Editing a minibinder against a Castellaniella defragrans putative lipoprotein

Target sequence: MAAVPAATPTQVGLRHAITENRKALDLRVFLADVRSRPGWTPVSLKPSGMLYVRPTAVIGRSDLIGIQSATDQKGDGILVLILSDEGLRKLREATAANPGLRLALVVGRTMLAAPGYAAPITQQQLAFGVGSARNAELAARSVAGVDASPSTGGF

Starting binder sequence: MYEEVEMDFEELVEEVREYLSEEEVEIAVEFAKEKLKKGFPRFGVIRDKKTKDIFVVALGDFEL

Predicted structure:
Amino acid sequence: MAAVPAATPTQVGLRHAITENRKALDLRVFLADVRSRPGWTPVSLKPSGMLYVRPTAVIGRSDLIGIQSATDQKGDGILVLILSDEGLRKLREATAANPGLRLALVVGRTMLAAPGYAAPITQQQLAFGVGSARNAELAARSVAGVDASPSTGGF
Amino acid sequence: MYEEVEMDFEELVEEVREYLSEEEVEIAVEFAKEKLKKGFPRFGVIRDKKTKDIFVVALGDFEL
């Protein structure tokens, strides 16, 4: 049985610890559904369809103990969230109570992915396909609050 | 209350630069550039009228 939408990583970037940098980007994961639900925020998906997003995030940046990028075999980027025990508990409970919905990943104010899940999330590492490997690493560093500029490698 | 506006890439860049921090703009613009390359040239901006939060999505991408 294939895992719900997360691609299998073939190369993994540096795991970043979550810092207390005030310029770090927020990260939020929301429940979402393709069916209308009272009080959920509609998001149009052209050419047809809607995504309805629950307005209160299930987990946020404070629920991460780490974050890293990875790539799949096609070279596409994967963002890997490493959850605290409390973050995992919240996500497991939410996905168990709401079977077969989607998780919308928002970094800063940009929705990067909204994969569906077939079963409750029980693993501490949560992977999202998010475009290029470069953008996955940019997102990981930005959320962690490490210097995203290339000042590091240049010495 | 939410409002949603559909826009092209150039409009999106202007919008995010007006309302978002430099760090948020970088994420949004780089994401949008990739969606253009993959054939998704239209973007949605959803704004919460109360809080002024905005969200950026690539239209059409979630149907694949």
């Amino acid at each position: 049985m294939a895992a719900v939408p997360a691609a299998t990583p073939t190369q993994v970037g540096l795991r970043h610890a979550i810092t207390e940098n005030r310029k770090a980007l927020d990260l939020r994961v929301f429940l979402a559904d393709v069916r209308s639900r009272p009080g959920w925020t509609p998001v149009s998906l052209k050419p047809s369809g809607m995504l309805y997003v629950r307005p209160t995030a299930v987990i946020g940046r404070s629920d991460l103990i780490g974050i890293q990028s990875a790539t799949d075999q096609k070279g596409d980027g994967i963002l890997v969230l490493i959850l605290s025990d409390e973050g995992l508990r919240k996500l497991r409970e939410a996905t168990a109570a709401n079977p077969g919905l989607r998780l919308a990943l928002v970094v800063g104010r940009t929705m990067l992915a909204a994969p569906g899940y077939a079963a409750p999330i029980t693993q501490q590492q949560l992977a999202f396909g998010v475009g290029s490997a470069r953008n996955a690493e940019l997102a990981a560093r930005s959320v962690a609050g490490v210097d995203a500029s290339p000042s590091t490698g240049g010495f | 209350m939410y409002e949603e506006v559909e826009m092209d890439f150039e409009e999106l860049v202007e919008e995010v630069r007006e309302y978002l921090s430099e760090e948020e703009v970088e994420i949004a613009v780089e994401f949008a550039k990739e969606k253009l390359k993959k054939g998704f040239p239209r973007f949605g901006v959803i704004r919460d009228k109360k809080t002024k939060d905005i969200f950026v999505v690539a239209l059409g991408d979630f149907e694949l």

All structures and outcomes here are computed predictions, untested by experiment.

1. If we make Glu24→Lys and Ala28→Val in the binder, do we lose affinity? Yes, predicted affinity falls sharply. In the starting design, our current lead, Glu24 on the second helix lies against target Leu25 and forms a salt bridge with target Arg109, while Ala28 grazes target Thr110. The mutant cannot be placed reliably, perhaps because lysine repels that arginine.

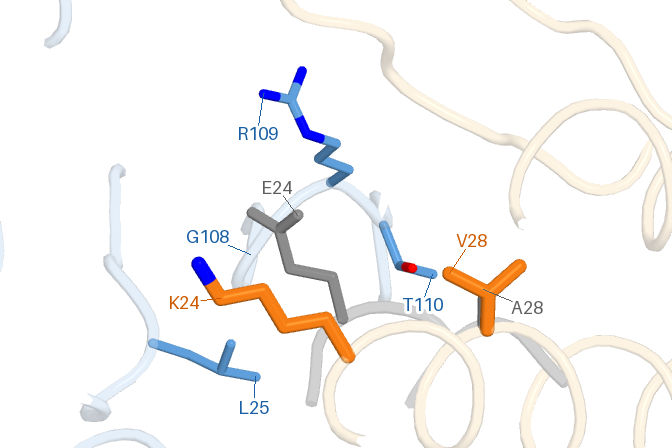
Glu24→Lys and Ala28→Val near target Leu25, Arg109 and Thr110, with old side chains gray, new ones orange and target residues blue. Throughout, dashed lines are the polar contacts of just the one model drawn; the text goes by what most predictions agree on, which may be fewer bonds.

2. After Glu24→Ser and Ile54→Glu, does binding go down? Yes, modelled binding drops steeply, with no dependable binding position. Serine cannot keep the salt bridge to target Arg109, a plausible cause, though the edit at loop residue 54, which only brushes that arginine, may contribute.

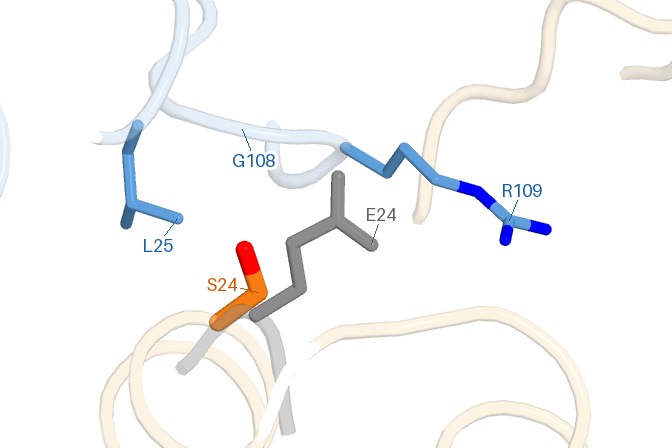
Glu24→Ser near target Leu25, Gly108 and Arg109.

3. What do Ala28→Thr and Leu59→Glu do to affinity? They leave predicted affinity about unchanged, so neither is kept. Thr28 gains a hydrogen bond to target Thr110, and loop position 59 stays marginal near target Lys46. The binder shifts, gaining contact with target Ala139 and losing packing against target Thr41.

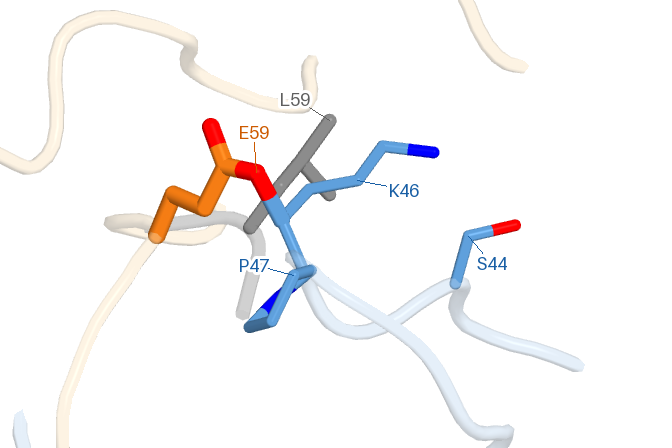
Leu59→Glu near target Ser44, Lys46 and Pro47.

4. Will Glu24→Val and Ile27→Val let the binder engage more strongly? No, it is expected to engage far less strongly. Val24 still touches target Leu25 and Arg109 but has no charge for the salt bridge, which may be the main cost. On the same helix, Val27 loses target Ala139, and the shifted binder gives up hydrogen bonds to target Ser132 and Asn135.

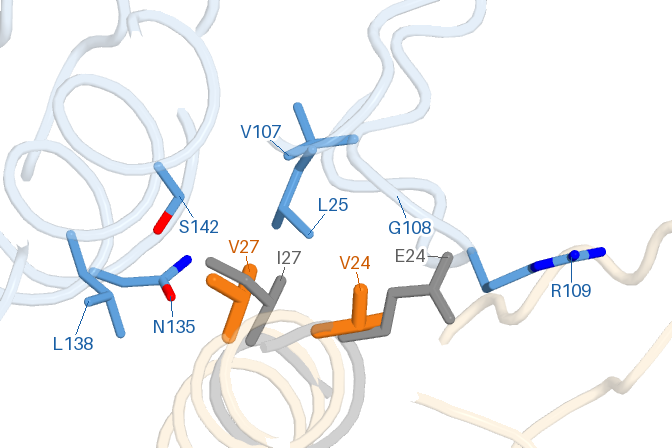
Glu24→Val and Ile27→Val near target Leu25, Arg109 and Leu138.

5. How is the favourability of binding affected by Glu4→Lys and Phe62→Tyr? It is predicted to go up, and this mutant becomes the current lead. Loop residue Tyr62 keeps the ring contacts with target Leu45, Met111 and Ala113 and adds hydrogen bonds to target Arg102 and the Met111 backbone. On the first strand, Lys4 loses a hydrogen bond to target Ser44, so tyrosine seems the likelier contributor, though neither edit is tested alone.

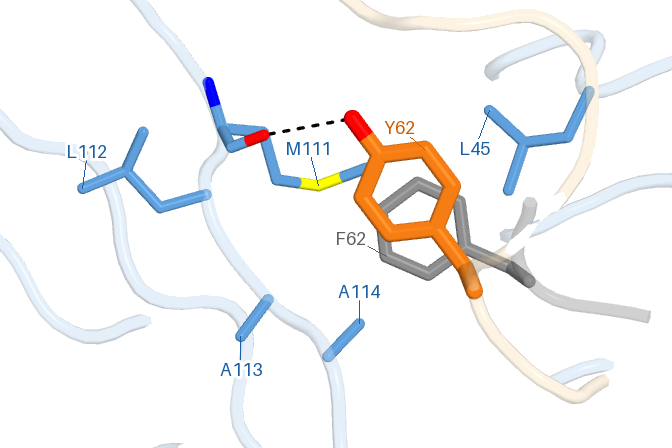
Phe62→Tyr near target Leu45, Met111 and Ala113.

6. How's binding affected by Ile27→Val and Gly44→Pro? Positively, in the prediction, and both edits join the current lead. On the second strand, Pro44 rests against target Ser44 and Lys46, where glycine has no steady contact. Val27 keeps target Leu25 and Leu138 but loses Val107 and Ala139, and the binder shifts. Since valine is tolerated here, losing Glu24 looks the likelier problem in mutant 4.

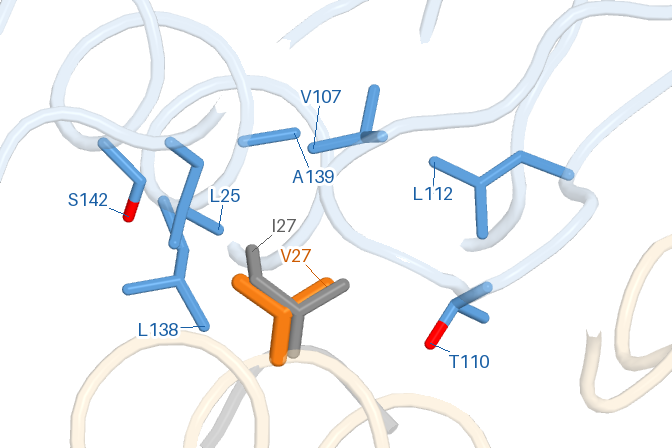
Ile27→Val near target Leu25, Val107, Leu138 and Ala139.

7. If we make Lys4→Arg and Glu34→Thr, do we lose affinity? Yes, computed affinity falls a long way. Glu34, on the second helix, hydrogen-bonds to target Ser132 and Asn135, while the shorter threonine reaches only Asn135. That loss may outweigh the new hydrogen bond from Arg4 to target Ser44 and its contact with target Met50.

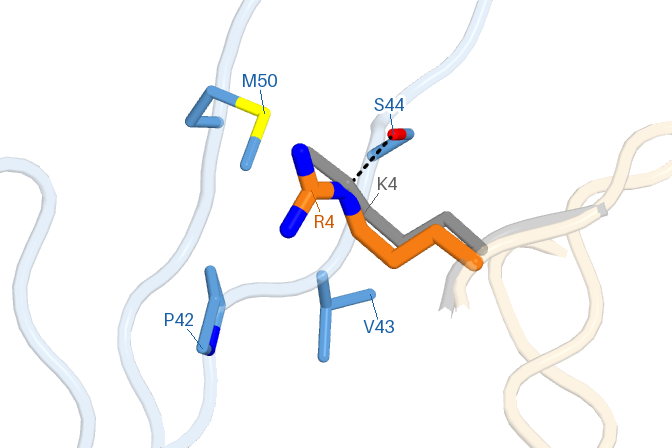
Lys4→Arg near target Ser44 and Met50.

8. After Glu30→Asp and Asp61→Gly, does binding go down? Yes, predicted binding is much weaker, and the mutant finds no convincing placement. Helical Glu30 pairs with target Arg134 and lies against target Leu138, which a shorter aspartate might not reach. Asp61 hardly meets the target, but glycine could loosen its loop.

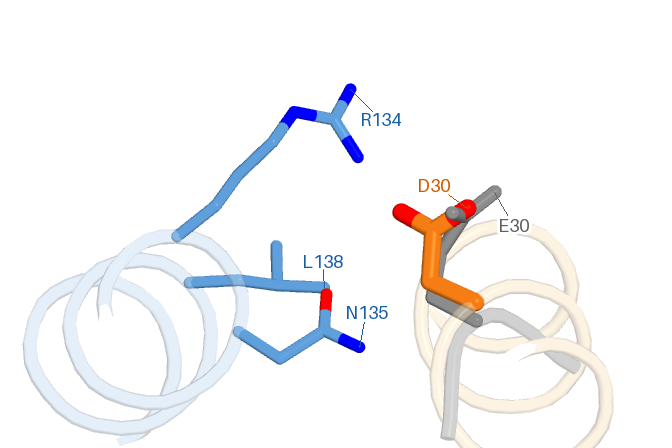
Glu30→Asp near target Arg134, Asn135 and Leu138, with the mutant overlaid on the earlier design's position.

9. What do Leu20→Met and Val56→Ile do to affinity? They lower predicted affinity. Loop position 20 touches target Arg109 either way. On the third strand, Val56 sits against target Val106, Arg109 and Met111, whereas isoleucine only skims them, suggesting that the extra bulk fits poorly.

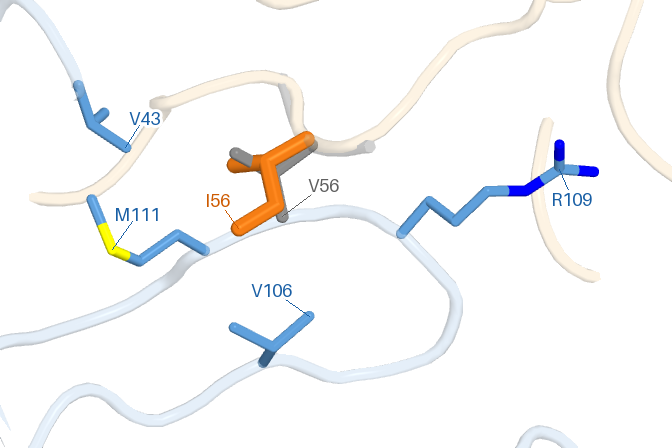
Val56→Ile near target Val106, Arg109 and Met111.

10. Will Lys4→Asn and Phe55→Val let the binder engage more strongly? Yes, more strongly in the model, and the current lead takes both edits. Where lysine merely leans on target Ser44, Asn4 hydrogen-bonds to the backbone of target Pro42 and Ser44, as suits an amide that both donates and accepts. Val55, on the third strand, gives up phenylalanine's contacts with target Phe30 and Thr41, while the neighbouring Ile54 backbone gains a bond to target Arg109. Either edit could be responsible.

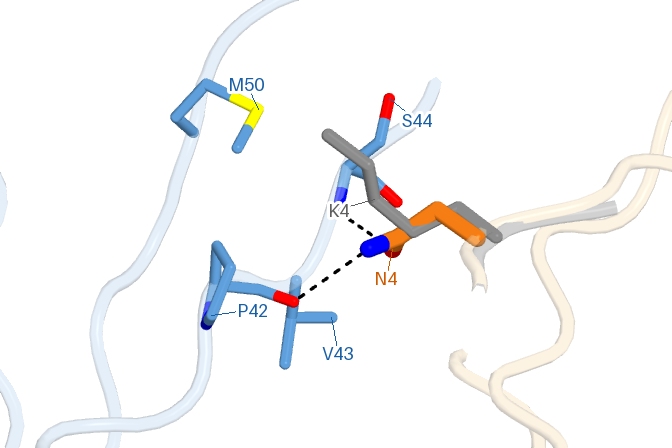
Lys4→Asn near target Pro42, Val43 and Ser44.

11. How is the favourability of binding affected by Asp53→Ser and Leu59→Tyr? It is computed to fall greatly. Loop position 53 has no lasting contact in either form. Leu59 by now lies against target Thr110 and pairs backbone to backbone with target Met111. Tyrosine reaches target Arg102, Ala113 and Ala114 instead, apparently a poor exchange.

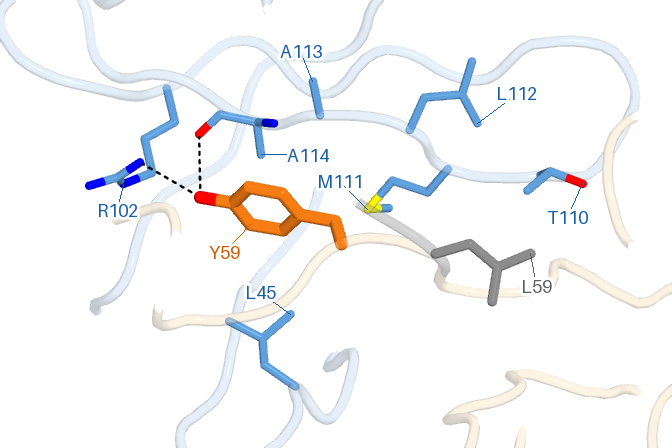
Leu59→Tyr near target Arg102, Thr110, Met111 and Ala113.

12. How's binding affected by Glu26→Lys and Glu34→Gln? Hardly at all, by prediction, so the current lead stands. On the second helix, Lys26 loosens contact with target Leu138. Gln34 preserves hydrogen bonds to target Ser132 and Asn135, suggesting that reach and polarity matter more there than charge.

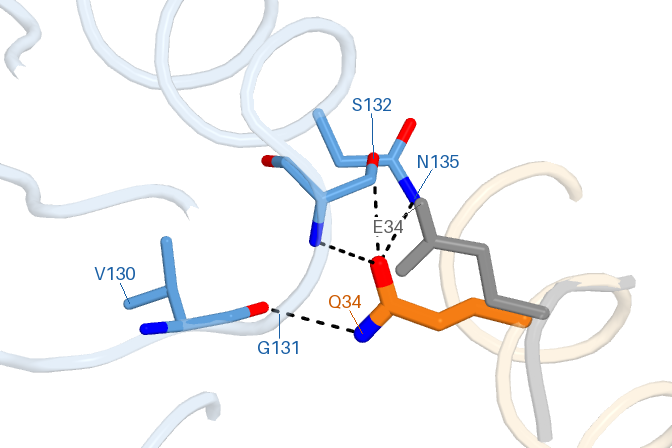
Glu34→Gln near target Val130, Ser132 and Asn135.

13. If we make Glu26→Tyr and Leu64→Arg, do we lose affinity? No, predicted affinity holds about level, and neither edit is adopted. Tyr26 retains contact with target Leu138. At the binder's tail, Arg64 trades leucine's packing against target Leu45, Gly49 and Arg102 for a salt bridge with target Asp72 and hydrogen bonds to target Gly77 and Gly131.

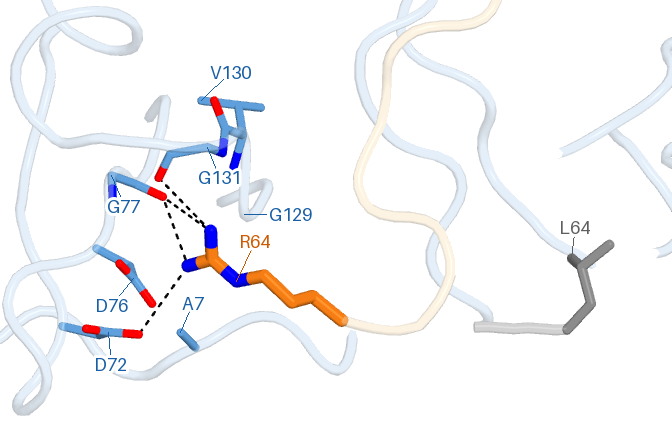
Leu64→Arg near target Asp72, Gly77 and Gly131, with the old binder overlaid on the new position.

14. After Phe31→Tyr and Arg42→Ile, does binding go down? No, modelled binding stays about level, leaving the current lead in place. Helical Tyr31 keeps the ring against target Leu112, Val130 and Asn135 and adds hydrogen bonds to the target backbone. Loop residue Ile42 sits more snugly against target Lys46. The contacts do not explain why no gain follows.

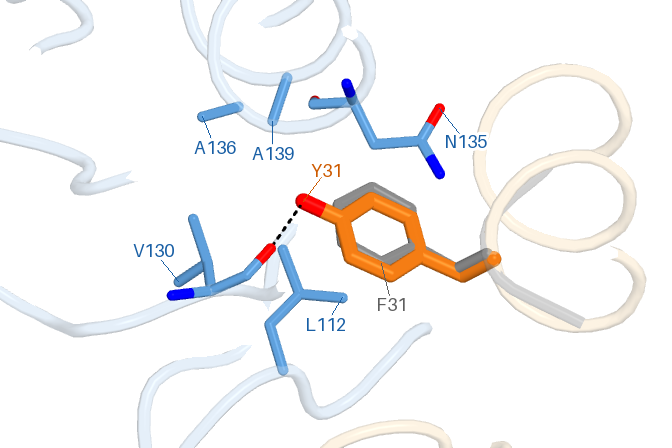
Phe31→Tyr near target Leu112, Val130 and Asn135.

15. What do Ile54→Val and Leu59→His do to affinity? They lower expected affinity severely. Val54 keeps the backbone bond to target Arg109. His59 still touches target Thr110, but both it and binder Gly60 lose their backbone pairing with target Met111. As in mutant 11, broken pairing is a likely cause.

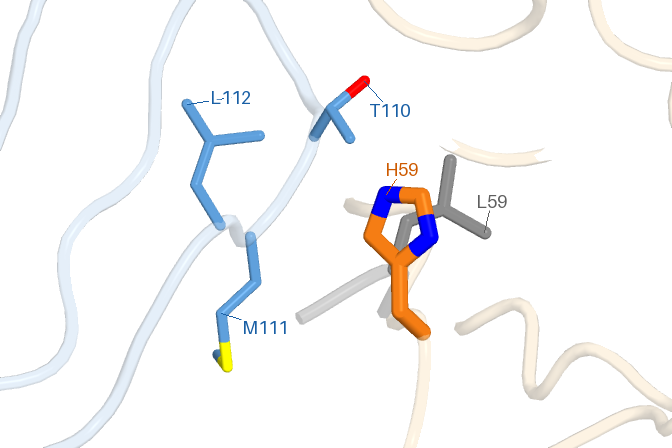
Leu59→His near target Thr110, Met111 and Leu112.

16. Will Asn4→Glu and Lys35→Gln let the binder engage more strongly? No, it is predicted to engage less strongly. Glu4 hydrogen-bonds to target Ser44 but lacks asparagine's bond to target Pro42 and contact with target Val43. Helix position 35 makes no steady contact either way, which points tentatively to position 4.

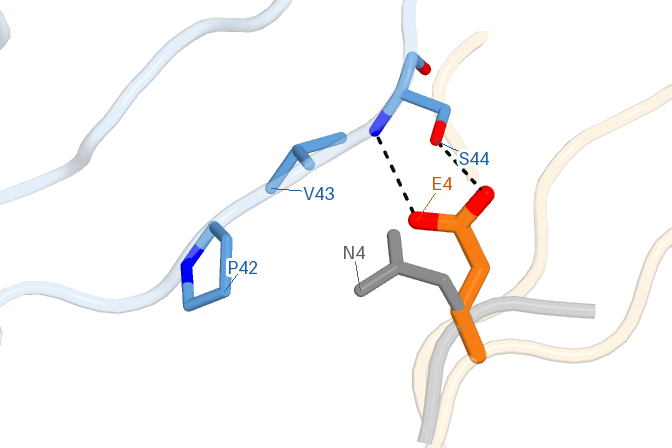
Asn4→Glu near target Pro42, Val43 and Ser44.

17. How is the favourability of binding affected by Asp53→Tyr and Tyr62→Met? It goes down in the model. Tyr53 picks up target Arg28 and Arg109, but the binder shifts and Met62 keeps none of tyrosine's contacts with target Leu45, Met111, Ala113 and Ala114. A flexible chain may cover this nonpolar patch less well than a ring.

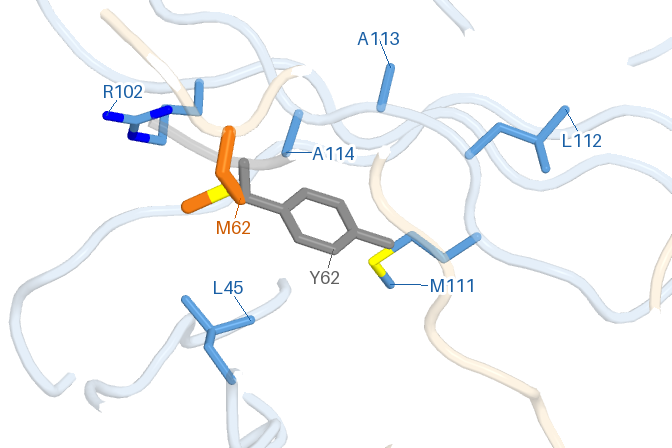
Tyr62→Met near target Leu45, Met111, Ala113 and Ala114.

18. How's binding affected by Ile54→Asp and Tyr62→Ile? Very negatively, by prediction. Asp54 loses the backbone bond to target Arg109 despite their opposite charges. Ile62 keeps most of the nonpolar contacts but has no hydroxyl for the target Met111 backbone. Binder Glu6 also loses its salt bridge with target Lys46, and either edit could be to blame.

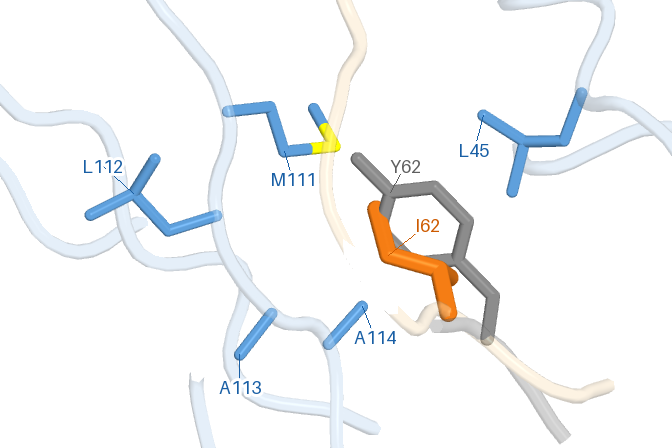
Tyr62→Ile near target Leu45, Met111 and Ala113.

The best design overall is mutant 10, predicted to bind far better than the start. It carries Glu4→Asn, Ile27→Val, Gly44→Pro, Phe55→Val and Phe62→Tyr.

Final binder sequence: MYENVEMDFEELVEEVREYLSEEEVEVAVEFAKEKLKKGFPRFPVIRDKKTKDIVVVALGDYEL

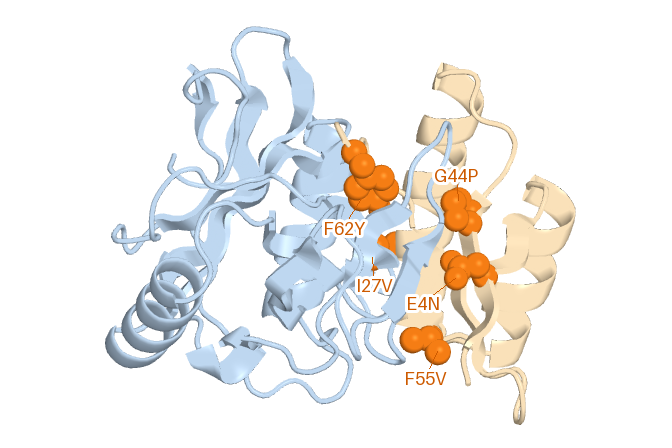
The final complex, with the target pale blue, the binder pale orange and side chains that differ from the start as orange spheres.

What does this target want? Since edits come in pairs, preferences at single positions are inferences. The predictions favour a binder whose backbone at 57, 59 and 60 pairs with target Arg109 and Met111, with valine at 56 and leucine at 59. They also favour tyrosine at 62 against target Leu45 and Met111, asparagine at 4 along the target backbone, and proline at 44 beside target Lys46. On the second helix, they favour glutamate at 24 for target Arg109, glutamate at 30, nonpolar packing at 27, a ring at 31, and a long polar side chain at 34 for target Ser132 and Asn135. Binder positions 26 and 64 appear tolerant.

The predictions argue against removing the negative charge at binder position 24, shortening 30 or 34, placing an acid at 54, enlarging 56, putting a ring at 59, or taking the ring from 62.